Scientist: The target is the bacterial divalent-cation tolerance protein CutA: MNRAEARNKRIVLVTCPSVARARKIARAVVQTGLAACVNLIHSPVESFYTWKGKLEKAREYLLVMKTSAKQLPALENEVKRLHSYDVPEFVALPITEGSKKYLSWLNESATGPRKNRK

The starting binder is a nanobody: QVQLQESGGGLVQPGGSLRLSCAASGFTLSKYLMSWVRQAPGEGREWVSDINKKGTLKFYADSVKGRFTIARDNVKNTLYLLMDSLKSDDTAVYYCARLALHRSEPDGGYDHWGQGTQVTVSS

Here is the predicted structure of the unmutated complex.
Amino acid sequence: MNRAEARNKRIVLVTCPSVARARKIARAVVQTGLAACVNLIHSPVESFYTWKGKLEKAREYLLVMKTSAKQLPALENEVKRLHSYDVPEFVALPITEGSKKYLSWLNESATGPRKNRK
Amino acid sequence: QVQLQESGGGLVQPGGSLRLSCAASGFTLSKYLMSWVRQAPGEGREWVSDINKKGTLKFYADSVKGRFTIARDNVKNTLYLLMDSLKSDDTAVYYCARLALHRSEPDGGYDHWGQGTQVTVSS
Repeated sequence: MNRAEARNKRIVLVTCPSVARARKIARAVVQTGLAACVNLIHSPVESFYTWKGKLEKAREYLLVMKTSAKQLPALENEVKRLHSYDVPEFVALPITEGSKKYLSWLNESATGPRKNRK
Repeated sequence: QVQLQESGGGLVQPGGSLRLSCAASGFTLSKYLMSWVRQAPGEGREWVSDINKKGTLKFYADSVKGRFTIARDNVKNTLYLLMDSLKSDDTAVYYCARLALHRSEPDGGYDHWGQGTQVTVSS
């Protein structure tokens, strides 16, 4: 495990109302280099929360993104641009350590926005 | 009250064209991502196209790419689907649908649907 190479790396959690929306976001952020990798979990999560004094739940789909701290502002902007929610869940967690080869690949792959989008 | 009213469907020959409209009332269309979704007889709902709030990003299912164009006129509060080169496989009821701004919606994130407009492409 390598702590030094992990310091500027982040896991980002995003939830979406459908697999189709999640896939569009995942594809876009990887294609533009804003994230090195995105895991889309096809099994739904149940989200529990209070809304207008009532306990509610929703079926959502989780994206686990891997990127660098440098890309977070642009990544958040792209997620917001593609997301349907007013205030989508976007939470970044530090990666404290990881395998050297994986962290090197992550750094090389999360290089910033691409000029052209399809 | 929030309402979505589709129009412009009908019977058309293969290769023909139609323009669907969706008039929105009771809300400001420009605050929402919008979709067209279709349902053929005996089948589930099939996503057709999405458009972002400003109308600058448009997405299409592979089955309609290059033939269909989604558009919005936020001043008139209206969503459009221009359908060219229609095929018999395009026969369906077409719905406009509004994507919710808040989670808790059961229908793939949509909180309101129009009544639908029938498109029939005769073989």

Numbering each chain sequentially, rather than by an antibody scheme, where do they meet?

Colleague: The binder's CDR2 faces the target's helical residues Arg21, Lys24, Arg81 and Leu82. CDR1 touches the target loop at Ser84, and CDR3 reaches from that loop to the strands carrying Tyr49 and Glu60. None of these binders has been made or tested; structures and outcomes alike are predictions.

Scientist: With the start as our template, do Ala100Gly and His102Phe improve the fit?

Colleague: No, predicted binding worsens greatly. In the template's CDR3, Ala100 grazes target Ser84 and Tyr85, while His102 rests against target Tyr49 and Trp51. The variant cannot be placed reliably, so its contacts offer no explanation.

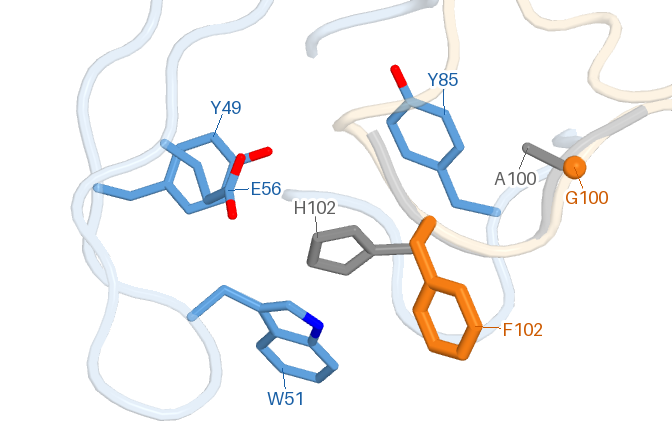
His102Phe and Ala100Gly near target Tyr49, Trp51 and Tyr85, with old side chains gray, new ones orange and target residues blue. Here and below, any dashes link polar atoms that lie close in one sampled model; a bond that most other predictions lack is treated as absent in the text.

Scientist: What follows from Asp50Gly with Arg103Lys?

Colleague: Decline, predicted to be steep. Binder Asp50 forms salt bridges with target Arg21 and Lys24, and binder Arg103 with Glu60 and Glu89. No dependable complex emerges afterward. Removing an acid from beside two positive charges is plausibly costly, though this step doesn't isolate it.

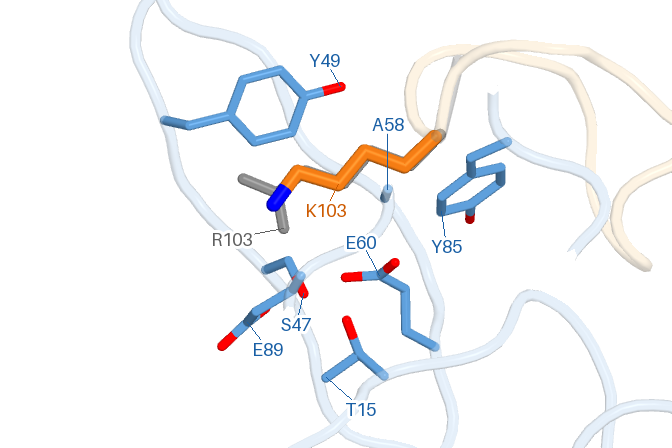
Arg103Lys near target Tyr49, Glu60 and Glu89.

Scientist: What does Leu33Asn do to binding?

Colleague: It leaves predicted binding about unchanged. This CDR1 leucine lies against target Ser84, whereas asparagine only brushes His83 and Ser84. Binder Arg103 gains a hydrogen bond to target Thr15, but the template stays.

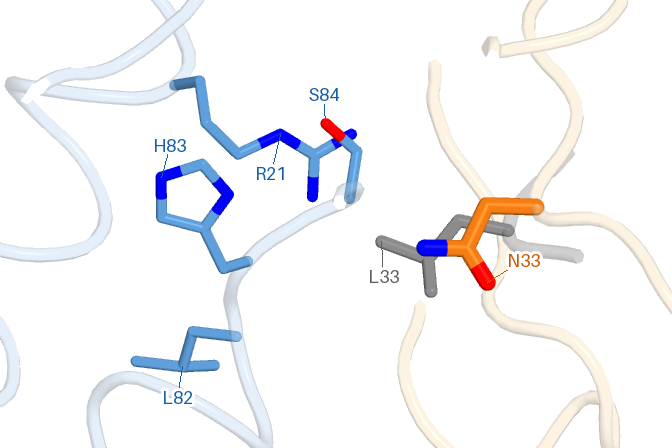
Leu33Asn beside target His83 and Ser84.

Scientist: Do Thr56Asp and Pro106Asp improve complementarity?

Colleague: Yes, predicted binding improves, and both enter the template. Neither original residue has a steady contact, but Asp56 in CDR2 now forms a salt bridge with target Arg81, while Asp106 in CDR3 remains unengaged. Binder Leu33 also reaches target His83, and binder Ser104 bonds backbone to backbone with target Arg59. The charge pairing is a likely contributor, though the substitutions aren't separated.

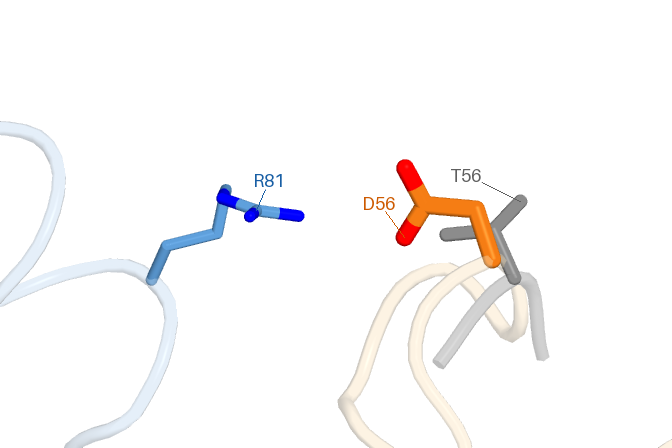
Thr56Asp beside target Arg81.

Scientist: Sum up Leu57Met with Leu99Lys.

Colleague: A large predicted decline. Binder Leu57 contacts target Arg81 and Leu82, and binder Leu99 contacts Ser84; the variant has no trustworthy placement. Lysine may bring an unwelcome charge into a packed spot, but methionine could share the blame.

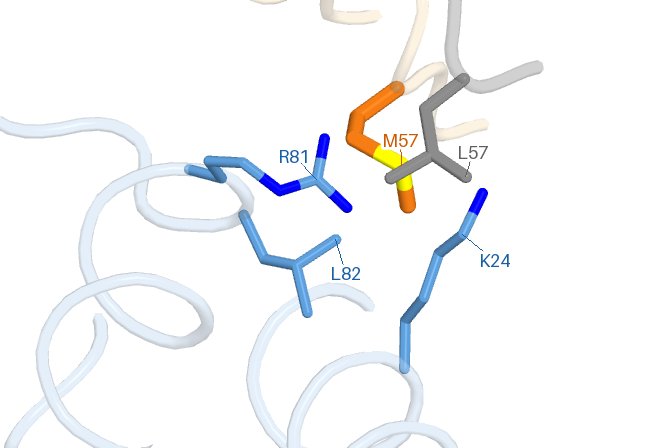
Leu57Met near target Lys24, Arg81 and Leu82.

Scientist: Explain what Leu57Ala does.

Colleague: It enhances predicted binding and joins the template. Alanine gives up most of leucine's contact with target Arg81 and Leu82, while binder Asn52 and Lys53 gain hydrogen bonds to the target backbone at Arg81 and Ser84, respectively. A smaller side chain seemingly lets CDR2 settle closer.

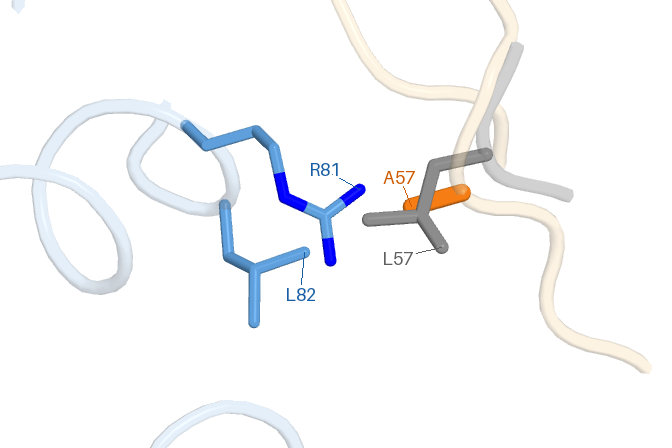
Leu57Ala beside target Arg81 and Leu82.

Scientist: Does Arg103Pro make a better interface?

Colleague: No, modelled binding is about the same. Arginine lies against target Tyr49, Ala58, Glu60 and Tyr85, pairing its charge with Glu60. Proline keeps contact with Glu60 and Tyr85, and its backbone hydrogen-bonds to Tyr49. The salt bridge appears dispensable, although the template retains arginine.

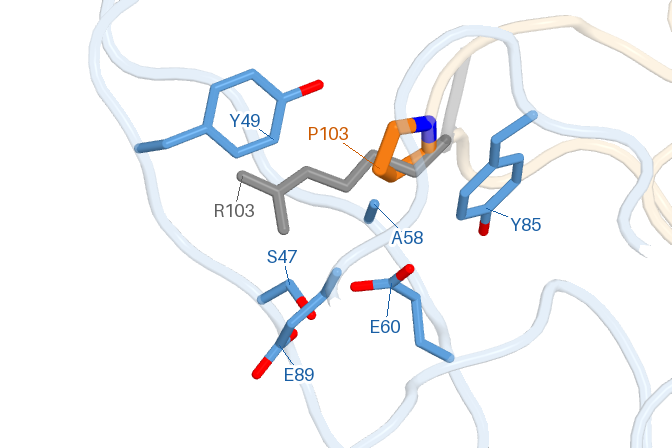
Arg103Pro among target Tyr49, Glu60 and Tyr85.

Scientist: A verdict on the effect of Glu105Asp?

Colleague: Negligible, by prediction. Glutamate leans on target Lys57, while the shorter aspartate hydrogen-bonds to the backbone of target Arg59, apparently an even trade. It isn't carried forward.

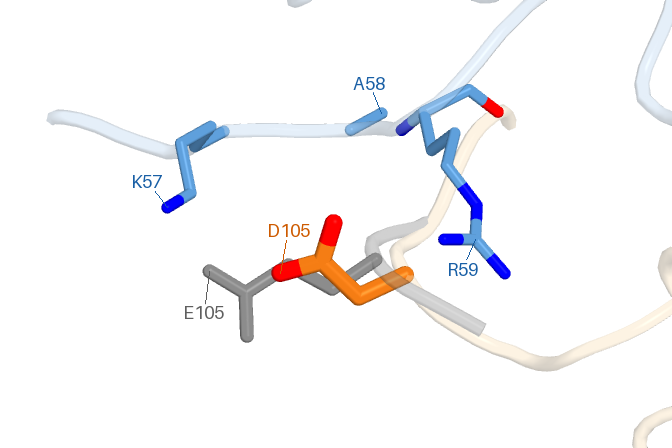
Glu105Asp near target Lys57, Ala58 and Arg59.

Scientist: What do Asn52Tyr and Phe59Gln do together?

Colleague: They impair predicted binding. Tyrosine exchanges the hydrogen bond to target Arg81's backbone for contact with Leu82. Glutamine merely skims target Lys24, where phenylalanine covers Lys24 and Leu82. Binder Leu99 gains contact with target Arg21, but binder Asp56 loses its salt bridge. Any of these losses could matter.

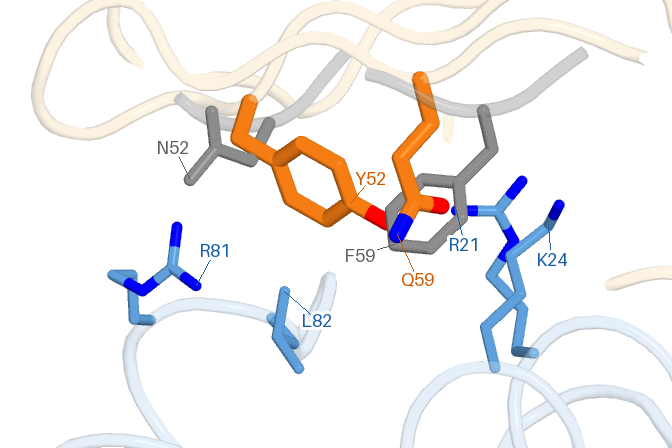
Asn52Tyr and Phe59Gln near target Lys24, Arg81 and Leu82.

Scientist: Does Lys53Ser improve the fit?

Colleague: No, computed binding hardly moves, and the template stands. Lysine hydrogen-bonds to the target backbone at Ser84 and Tyr85, whereas serine has no lasting contact. Those bonds may only repay the cost of ordering and dehydrating a flexible lysine.

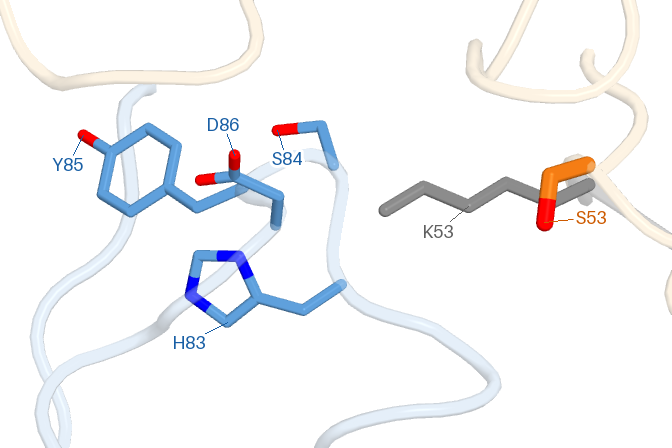
Lys53Ser near target Ser84 and Tyr85.

Scientist: Briefly, the effect of Arg103Tyr with Gly108Ala?

Colleague: Essentially none is predicted, so neither is kept. Tyrosine lies against target Ala58 and Arg59, without the Glu60 salt bridge, and binder position 108 grazes target Ser18 either way. Binder His102 gains contacts with target Tyr49 and Trp51, perhaps offsetting those lost by binder Lys53, Ser104 and Glu105.

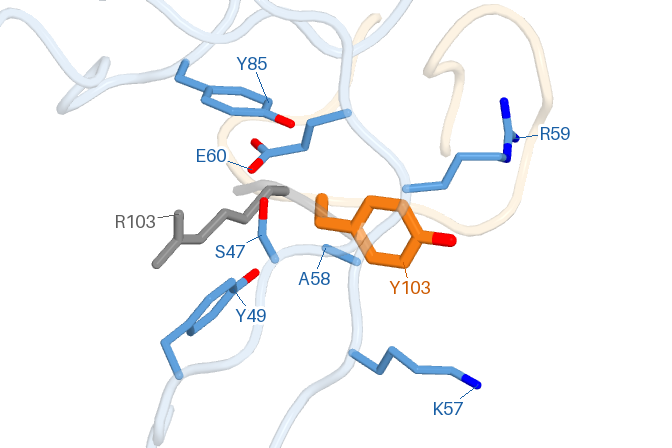
Arg103Tyr near target Ala58, Arg59 and Glu60.

Scientist: How do Ala57Thr and Asp107Phe affect binding?

Colleague: They are predicted to weaken it. Threonine adds a hydrogen bond to target Arg81 and firmer contact with Leu82, but the Asn52 and Lys53 bonds gained with the binder's alanine disappear. Phenylalanine forfeits aspartate's salt bridge to target Arg59 and finds no steady partner. Either substitution could be responsible.

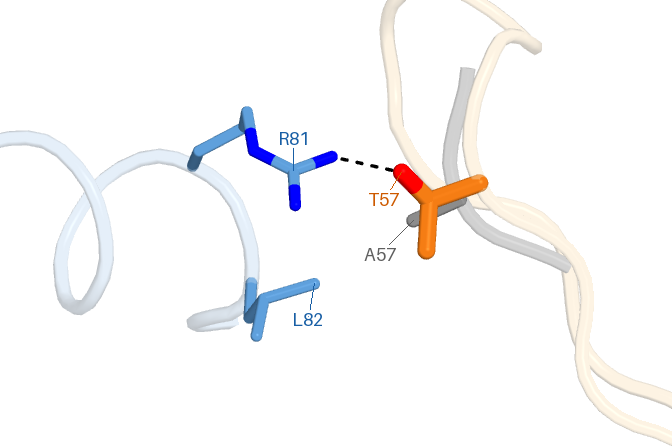
Ala57Thr beside target Arg81 and Leu82.

Scientist: Is complementarity better with Arg103Leu and Ser104Gln?

Colleague: No, predicted binding worsens. Leucine preserves arginine's packing and bonds through its backbone to target Tyr49, but cannot pair with Glu60. Glutamine loses serine's backbone bond to target Arg59, only brushing Tyr49 and Ala58. Since binder position 103 tolerates other uncharged residues, suspicion leans toward glutamine, without proof.

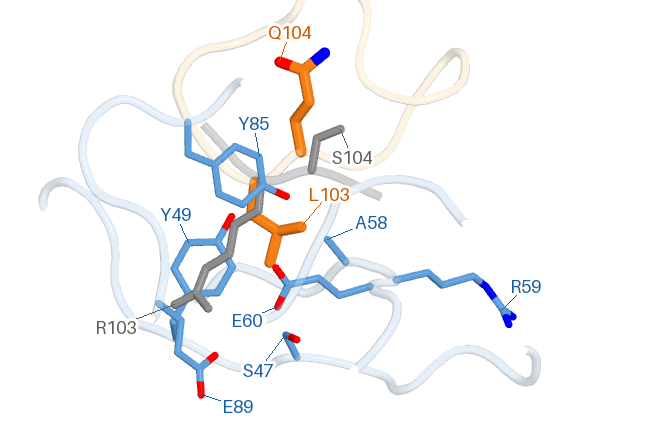
Arg103Leu and Ser104Gln near target Tyr49, Arg59 and Glu60.

Scientist: Describe Leu33Trp.

Colleague: Decline, and the predicted drop is large. Leucine contacts target Arg21, His83 and Ser84; tryptophan swaps Arg21 for Leu82 and hydrogen-bonds to the His83 backbone. Binder Lys53 gains a salt bridge with target Asp86, yet both it and binder Asn52 lose their bonds to the target backbone. The bulky ring may displace CDR2.

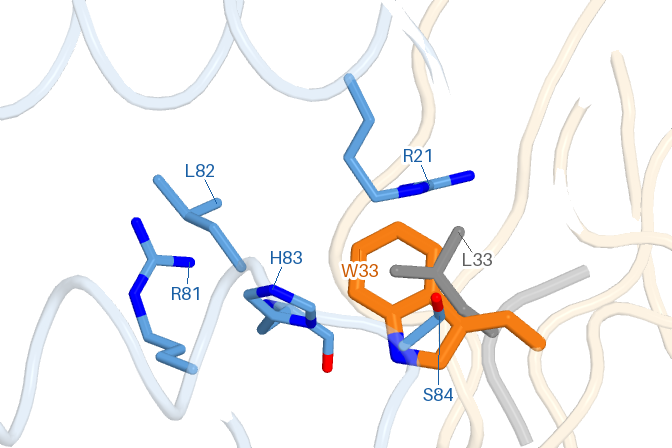
Leu33Trp among target Arg21, Leu82, His83 and Ser84.

Scientist: Explain the effect of Lys53Arg with Ala57Tyr.

Colleague: It impairs modelled binding. Arginine extends lysine's bonding to the target backbone at Lys80 and His83, and tyrosine presses on target Arg81 and Leu82, which alanine scarcely reaches. However, binder Asn52 again loses its bond, suggesting that added bulk unsettles CDR2.

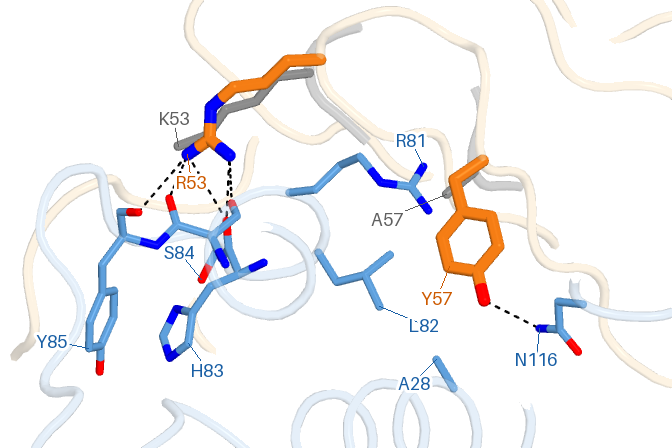
Lys53Arg and Ala57Tyr near target Lys80, Arg81, Leu82 and Ser84.

Scientist: Do Leu33Ile and Gly109Asn improve the interface?

Colleague: Yes, predicted binding improves, making this the template. Isoleucine keeps contact with target Arg21 and Ser84 while releasing His83. In CDR3, asparagine settles against target Pro17, which glycine only grazes. Either the altered branching or the added packing might explain it.

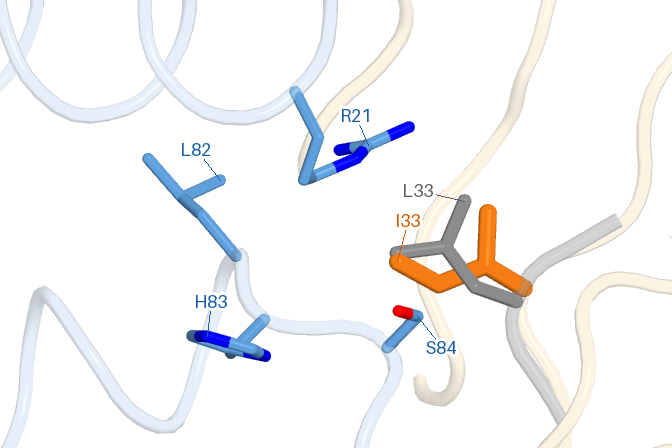
Leu33Ile near target Arg21, His83 and Ser84.

Scientist: Your short verdict on Arg103Leu with Glu105Trp?

Colleague: A sharp predicted decline. Leucine keeps arginine's packing without its salt bridge. Tryptophan replaces glutamate's contact on target Lys57 with glancing touches from Glu56 to Ala58. Binder Ser104 and Asp107 lose hydrogen bonds to target Arg59 and Tyr61, so the pair may pull CDR3 from that strand.

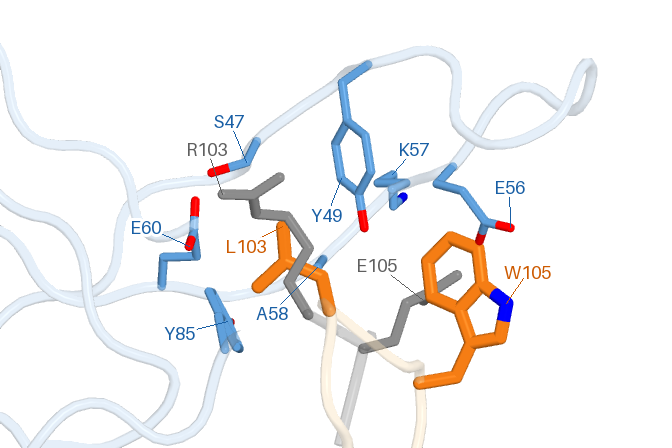
Arg103Leu and Glu105Trp near target Lys57, Ala58 and Glu60.

Scientist: Which design ranks best overall?

Colleague: The one carrying Leu33Ile, Thr56Asp, Leu57Ala, Pro106Asp and Gly109Asn, with a confidently modelled interface and far better predicted binding than the start: QVQLQESGGGLVQPGGSLRLSCAASGFTLSKYIMSWVRQAPGEGREWVSDINKKGDAKFYADSVKGRFTIARDNVKNTLYLLMDSLKSDDTAVYYCARLALHRSEDDGNYDHWGQGTQVTVSS

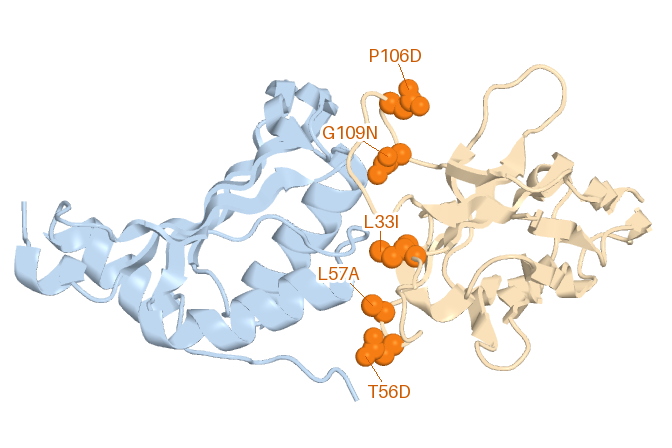
The whole final complex, with the target pale blue, the binder pale orange and side chains differing from the start as orange spheres.

Scientist: So what does this target want from a binder?

Colleague: The predictions favor acids at binder positions 50 and 56, facing target Arg21, Lys24 and Arg81, with the binder's aromatic Trp47 and Phe59 against target Lys24. They also favor a small residue at binder position 57 and asparagine at 52: every variant losing that asparagine's bond to the target backbone ranks lower. Moderately sized aliphatic residues at binder positions 33 and 99 suit the surface around target Ser84.

In CDR3, the favored design pairs the backbones of Leu101 and Ser104 with target Asp86 and Arg59, and sets Asp107 and Asn109 against target Tyr61 and Pro17. The binder's positive charges at 53 and 103 each look optional. The predictions argue against tryptophan at binder position 33 and, less certainly because they come from paired substitutions, against stripping the acids from 50 or 107, placing lysine at 99, or adding bulk at 104 and 105.